The starting design is an antibody Fv set against a DUF2283 domain-containing protein from the Terrabacteria group.

Target: MESTSANGDHQHEHVFQEVYLSNAVAISEETTHGTVTLELFERGLVMHMEKEEGLELARAFTALARYLED

Starting design: VH: EVQLVESGGGLVQPKGSLKLSCAASGFTFSNYSMNWVRQAPGKGLEWVARIMSKNFKYATYYADSVKDRFTISRDDSQSMLYLQMNNLKTEDTAMYYCVRFVKIVDGGYYAKYFDYWGQGTLVTVSA VL: DIQMTQSTSSLSASLGDRVTISCRASQDVNNYLNWYQQKPDGTVKVLIYYADNLQSGVPSRFSGSGSGTDYSLTISNLEQEDIATYFCQQLLYRPPTFGGGTKLEIK

Predicted structure:
Amino acid sequence: MESTSANGDHQHEHVFQEVYLSNAVAISEETTHGTVTLELFERGLVMHMEKEEGLELARAFTALARYLED
Amino acid sequence: EVQLVESGGGLVQPKGSLKLSCAASGFTFSNYSMNWVRQAPGKGLEWVARIMSKNFKYATYYADSVKDRFTISRDDSQSMLYLQMNNLKTEDTAMYYCVRFVKIVDGGYYAKYFDYWGQGTLVTVSA
Amino acid sequence: DIQMTQSTSSLSASLGDRVTISCRASQDVNNYLNWYQQKPDGTVKVLIYYADNLQSGVPSRFSGSGSGTDYSLTISNLEQEDIATYFCQQLLYRPPTFGGGTKLEIK
């Protein structure tokens, strides 16, 4: 998915790549700048993440999954 | 210039079928999610369906009112968007717009909207 | 589904007037709120995205404001070409949903 910046004459395209996609959750990366975005469609949440934030959340949700499956 | 040109509208009887087309030009079509939005006579706008770009494996989403009756598809080599409409009902009577979906990211700034709309093609479902 | 309400369905104003069109969401849409203009011939274009960002090529007399559940589109110094129906839209939740529209006429 591509977008056009509204910031004057120097337009750059925003191209996004899927990291994860379901009916409830999207994680995507804007490919030029590496910005990662999490969306939770049923909760109305949009969150931008730096790499280390994303890795920390992955560790946290892995722990949660182990807990819930126990 | 981004252009979106719909075609294929017309008069059809209930339970009939119709296929709408949208010819796109002036942008790299394969990079964009595309949508259909409709407007019944004298009414407001209703989102109908979305097909995402190749980077999202062409994932599709539908409004509940059309699910299992309508199929959105695309042909990136020809820059075409389609809407196959089956088992049509009188409440499907509307102007159907081809619409480009965009996302913008700039620093902490994020936005989503429909930036270009076609002229529309009219579908009338009448006995 | 998120209900978008434009309480004024029809509005008349004079050239040069300042006009404000309201939009209320049934729950917080966190500024993922867009405004579209539909001309009488049916053509549609985006005016404002993410509550208050002006689309390139749209005159600066258009502005957006609001947050949470309450949003507004303001047109200052009304011109003849502003005869249109104006729709708000949220795009935070699926499905995307539109307000019922506000038809603007100029005396």

All structures and binding effects described here are computed rather than measured. Binder residues are marked HC (heavy chain) or LC (light chain), and unmarked residues are the target's. Numbering is sequential along each chain, not by an antibody scheme.

In CDR-H2, HC Asn55 hydrogen-bonds to the Phe16 backbone, HC Phe56 lies across Phe16 and nearby strand residues, and HC Lys57 forms a salt bridge with Glu18. In CDR-H3, HC Tyr110 covers Thr37, Glu39, Val46 and His48, while HC Lys112 pairs with Glu39. LC Tyr32 meets Val46, and CDR-L3 runs along Phe41 to Gly44.

## Round 1: CDR-H3 charges

HC Arg100Lys/Lys103Glu is predicted to bind more tightly and becomes the baseline. HC 100 has no stable contact either way. HC 103 stays against Phe16 but now brings a negative charge near Glu39, which would ordinarily be unfavorable. The pose shifts, and HC Val105 trades Thr35 for Glu30, so the gain may come from repositioning.

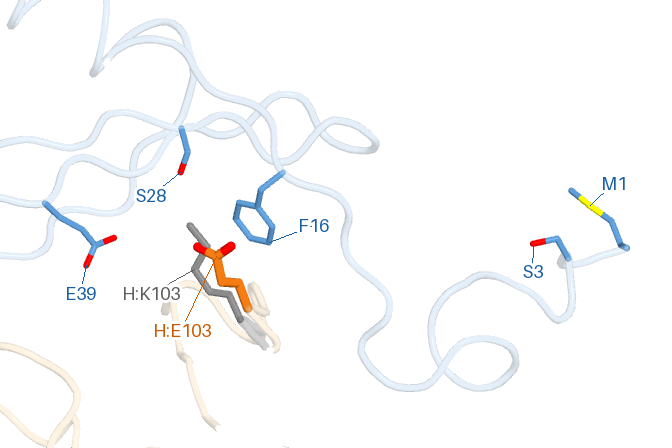
HC Lys103Glu near Phe16, Ser28 and Glu39, with the old side chain gray, the new one orange and target residues blue. Here and below, any dashes link polar atoms that lie close in one sampled model; the text goes by what most predictions agree on, which may be fewer bonds.

## Round 2: the base of CDR-H3

With HC Lys100Arg/Phe101Leu, the design is predicted to bind more weakly. Neither position steadily touches the target, but HC Val105 loses Glu30, suggesting an indirect effect on the loop.

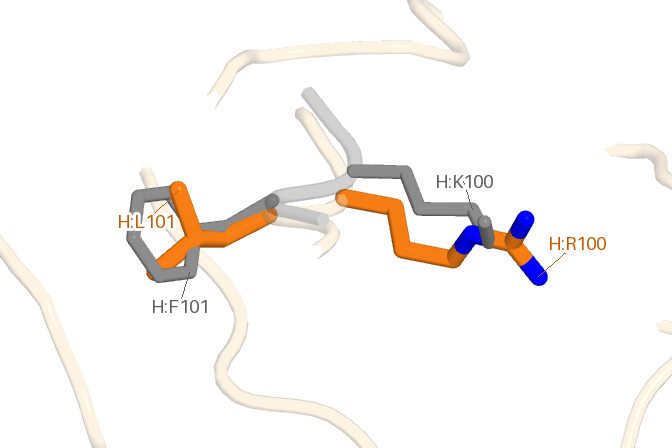
HC Lys100Arg/Phe101Leu, with no target residue close enough to draw.

## Round 3: aromatic positions

HC Tyr109Gln/Tyr113Phe with LC Tyr93Trp is predicted to bind more tightly, and all three changes are kept. LC Trp93 rests on Arg43 and Gly44 as the tyrosine did, perhaps covering them better with its larger ring. HC 109 stops grazing His48, and HC 113 remains out of contact. No single change can be credited.

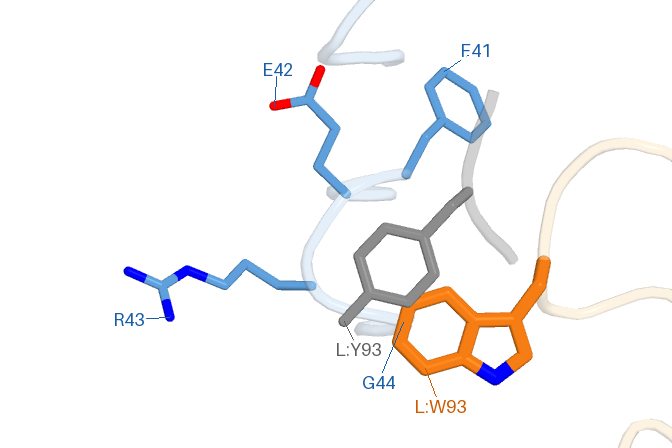
LC Tyr93Trp beside Phe41, Glu42, Arg43 and Gly44.

## Round 4: CDR-H3 and CDR-L2

Weaker binding is predicted for HC Val105Tyr with LC Ser56Thr. HC Tyr105 keeps the valine's contact with His48 and also reaches Thr35, while LC Thr56 brushes His10. These added contacts do not explain the decline.

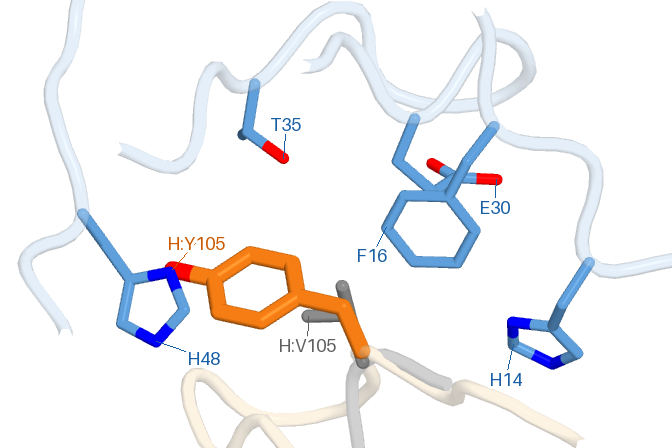
HC Val105Tyr among His14, Phe16, Glu30, Thr35 and His48.

## Round 5: changes in three loops

HC Asn31Ala/Gly108Arg with LC Arg94Lys is predicted to bind more weakly. The short HC Ala31 loses Val15, and HC Arg108 only skims His48 and Glu50. LC Lys94 still lies on Phe41 but lacks the arginine's hydrogen bond to the Asn23 backbone. Either loss could matter.

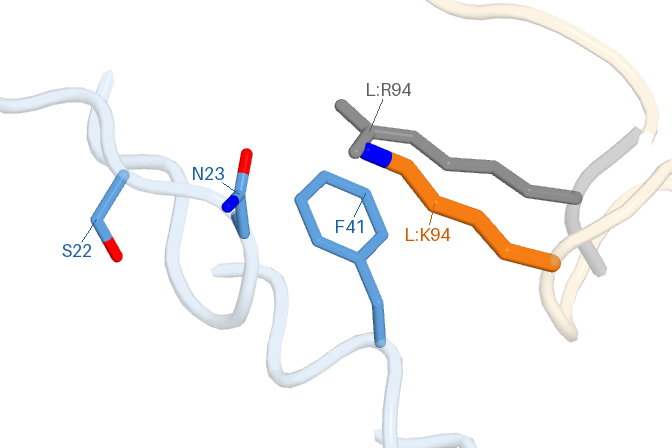
LC Arg94Lys near Ser22, Asn23 and Phe41.

## Round 6: moving hydroxyl groups

The pair HC Phe56Tyr/Tyr110Phe is predicted to bind far more weakly. The pose shifts, and HC 56 exchanges Gln17 for Leu21. HC Phe110 keeps its neighbors and adds Glu39, to which it can offer no side-chain hydrogen bond. The two effects cannot be separated here.

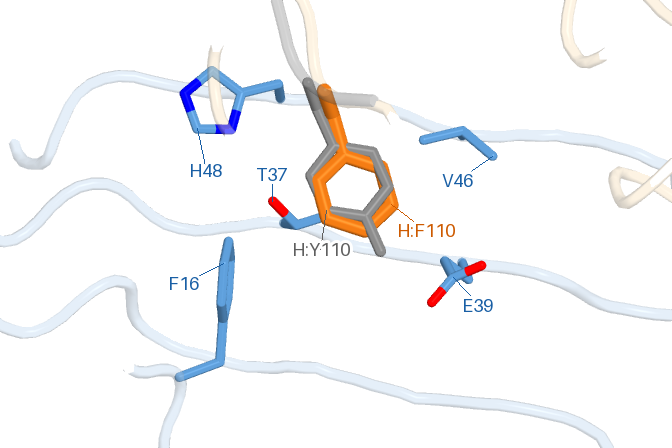
HC Tyr110Phe against Phe16, Thr37, Glu39, Val46 and His48.

## Round 7: the light chain

LC Ser56Thr/Leu92His is predicted to bind more weakly. LC Thr56 reaches Asn7, and LC His92 adds a backbone hydrogen bond to its contact with Gly44. One possible reason is that the bond does not repay the cost of stripping water from a polar ring.

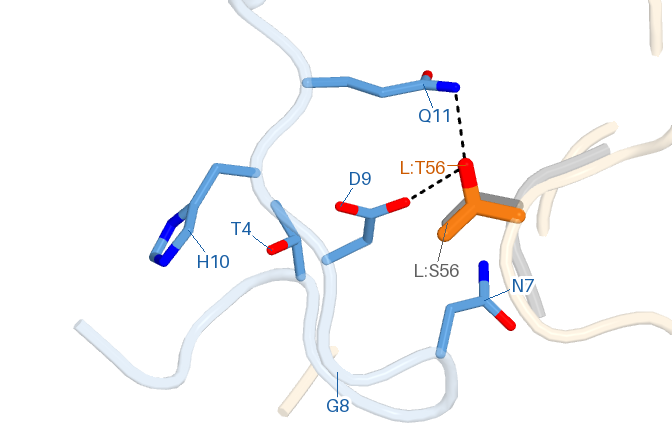
LC Ser56Thr near Asn7, His10 and neighboring target residues.

## Round 8: side-chain size

Tighter binding is predicted for HC Phe101Leu/Tyr110Val with LC Ser56Thr, which becomes the baseline. HC Val110 touches Phe16, Thr37, Val46 and His48 just as the tyrosine did, so a ring appears unnecessary. The pose shifts: HC Lys100 forms a salt bridge with Glu13, HC Val102 settles against Glu13, and HC Asn55 gains a backbone hydrogen bond with Gln17.

HC Leu101 and LC Thr56 make no lasting contact, and both appeared in rejected variants. The smaller HC 110 may therefore permit the new fit, though it is not tested alone.

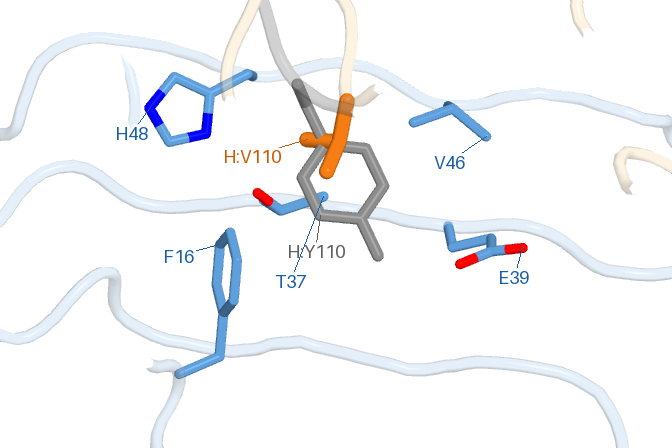
HC Tyr110Val against Phe16, Thr37, Glu39, Val46 and His48.

## Round 9: hydrophobic replacements

HC Lys100Leu/Tyr116Trp with LC Arg94Phe is predicted to bind far more weakly, and no reliable pose emerges. Leucine cannot make the salt bridge to Glu13, nor can the phenylalanine ring hydrogen-bond to Asn23. These losses are likelier causes than HC 116, which had no steady contact.

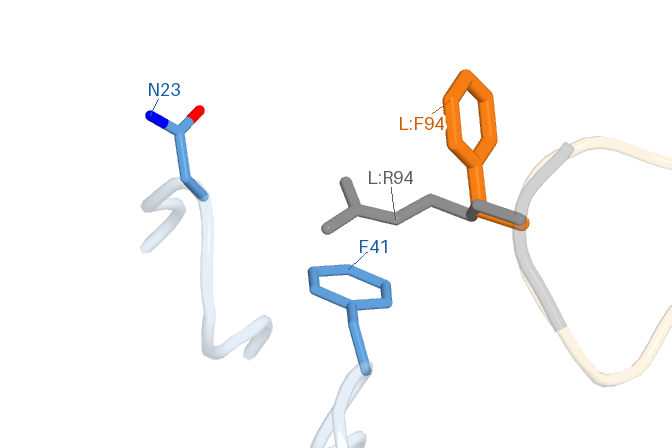
LC Arg94Phe, laid onto the baseline pose, near Asn23 and Phe41.

## Round 10: CDR-L3 and HC 116

HC Tyr116His with LC Leu92Tyr/Arg94Met is also predicted to bind far more weakly, leaving the pose uncertain. LC Met94 lacks arginine's hydrogen-bond donors, and LC Tyr92 may crowd Gly44.

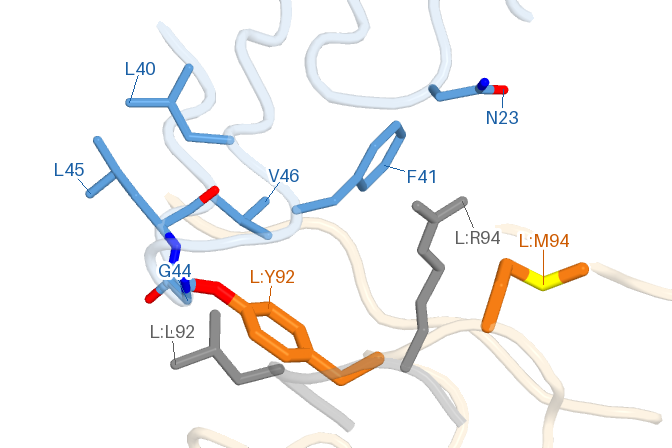
LC Leu92Tyr/Arg94Met near Asn23, Phe41, Gly44 and Val46.

## Round 11: CDR-H1 and HC 116

Predicted binding is about the same with HC Asn31Ile/Tyr116Phe, so the baseline stands. HC Ile31 meets Val15 as asparagine did, and HC 116 stays out of contact. A more hydrophobic partner for Val15 brings no evident benefit.

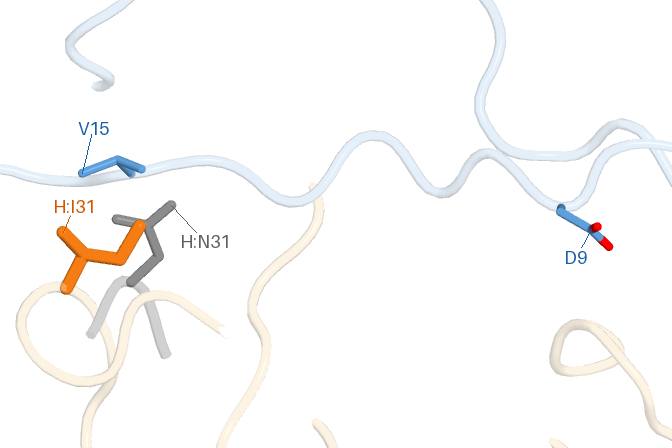
HC Asn31Ile near Asp9 and Val15.

## Round 12: rings in both chains

HC Phe56Tyr with LC Tyr32Phe/Leu92His is predicted to bind far more weakly. HC Tyr56 hydrogen-bonds to Ser28 but loses Gln17. LC Phe32 retains Val46, and LC His92 again bonds to Gly44. Elsewhere, HC Val105 leaves Phe16 and HC Val110 leaves Val46. Both variants with HC Tyr56 fare much worse, suggesting that its hydroxyl disturbs the packing.

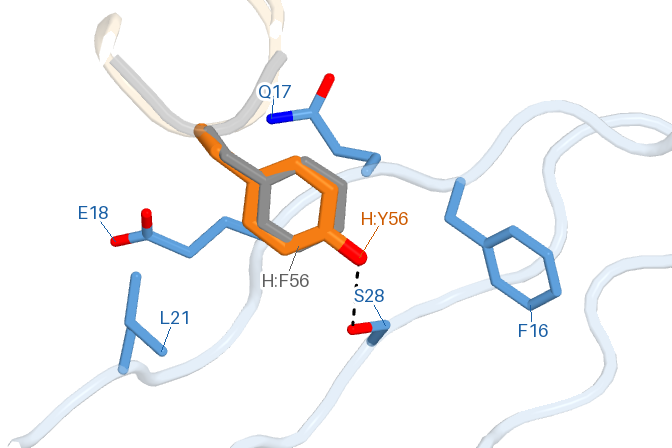
HC Phe56Tyr over Phe16, Gln17, Glu18, Leu21 and Ser28.

## Round 13: CDR-H2 and CDR-L3

Far weaker binding is predicted for HC Phe56Leu/Lys57Gln with LC Leu92Phe, and the model finds no dependable pose. The changes remove the flat ring over Phe16 and the charge paired with Glu18, while adding bulk beside Gly44. Any of these could contribute.

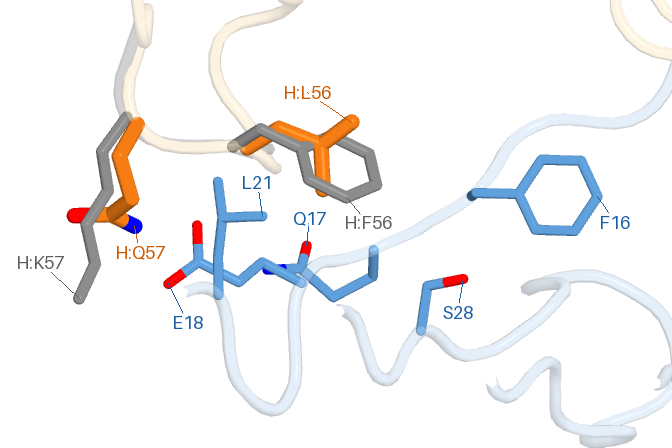
HC Phe56Leu/Lys57Gln, laid onto the baseline pose, near Phe16, Gln17, Glu18 and Ser28.

## Round 14: CDR-L1 and CDR-L2

LC Tyr32Arg/Thr56Ala is predicted to bind far more weakly, with no convincing pose. LC Thr56 had no stable contact, so suspicion falls on the charged arginine that replaces a ring against hydrophobic Val46.

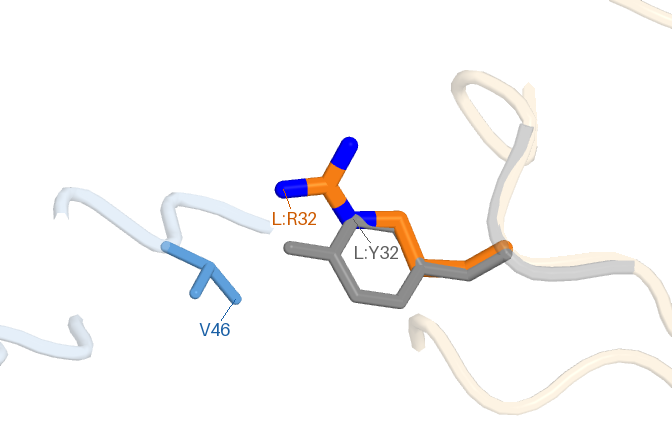
LC Tyr32Arg, laid onto the baseline pose, beside Val46.

## Round 15: CDR-H3 aspartates

HC Asp106Asn/Asp115Ser is predicted to bind more tightly and is kept. HC Asp115 sat close to Glu13, and neutral serine plausibly relieves that repulsion. HC 106 has no steady contact in either form, although removing its charge may also suit this acidic target.

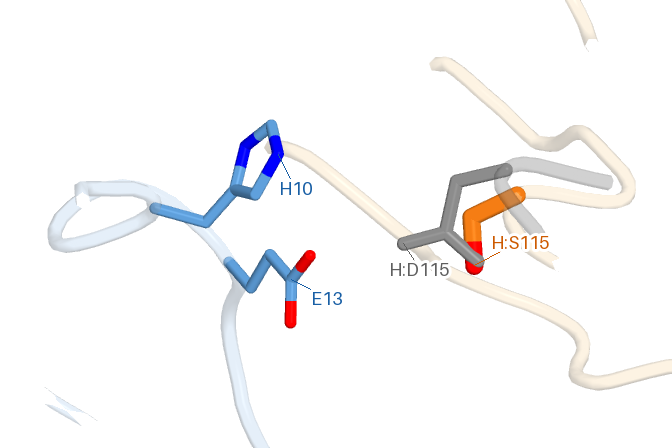
HC Asp115Ser near His10 and Glu13.

## The final design

The best design carries HC Arg100Lys/Phe101Leu/Lys103Glu/Asp106Asn/Tyr109Gln/Tyr110Val/Tyr113Phe/Asp115Ser and LC Ser56Thr/Tyr93Trp. It is predicted to bind far more tightly than the start, with a confidently modelled interface.

Final design: VH: EVQLVESGGGLVQPKGSLKLSCAASGFTFSNYSMNWVRQAPGKGLEWVARIMSKNFKYATYYADSVKDRFTISRDDSQSMLYLQMNNLKTEDTAMYYCVKLVEIVNGGQVAKFFSYWGQGTLVTVSA VL: DIQMTQSTSSLSASLGDRVTISCRASQDVNNYLNWYQQKPDGTVKVLIYYADNLQTGVPSRFSGSGSGTDYSLTISNLEQEDIATYFCQQLLWRPPTFGGGTKLEIK

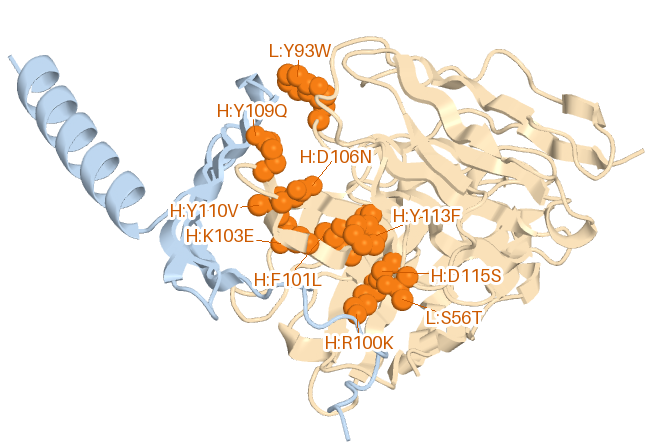
The final complex, with the target pale blue, the binder pale orange and the changed side chains as orange spheres.

## What this target wants

The predictions favor lysines at HC 100, 57 and 112 to meet Glu13, Glu18 and Glu39, and a neutral HC 115 near Glu13. The strand surface around Phe16, Val46 and His48 suits phenylalanine at HC 56, compact valines at HC 105 and 110, and an aromatic ring at LC 32. Hydrogen bonds involving the backbone secure HC Asn55 and CDR-H3 along the target. Around Phe41 to Gly44, the favored residues are LC Leu92, LC Trp93 and LC Arg94, the last also reaching Asn23.

The predictions argue against replacing HC Phe56 or LC Arg94, putting a ring at LC 92 or HC 105, or placing a charge against Val46. Because the changes come in groups, these preferences remain inferences, firmest where several rounds agree.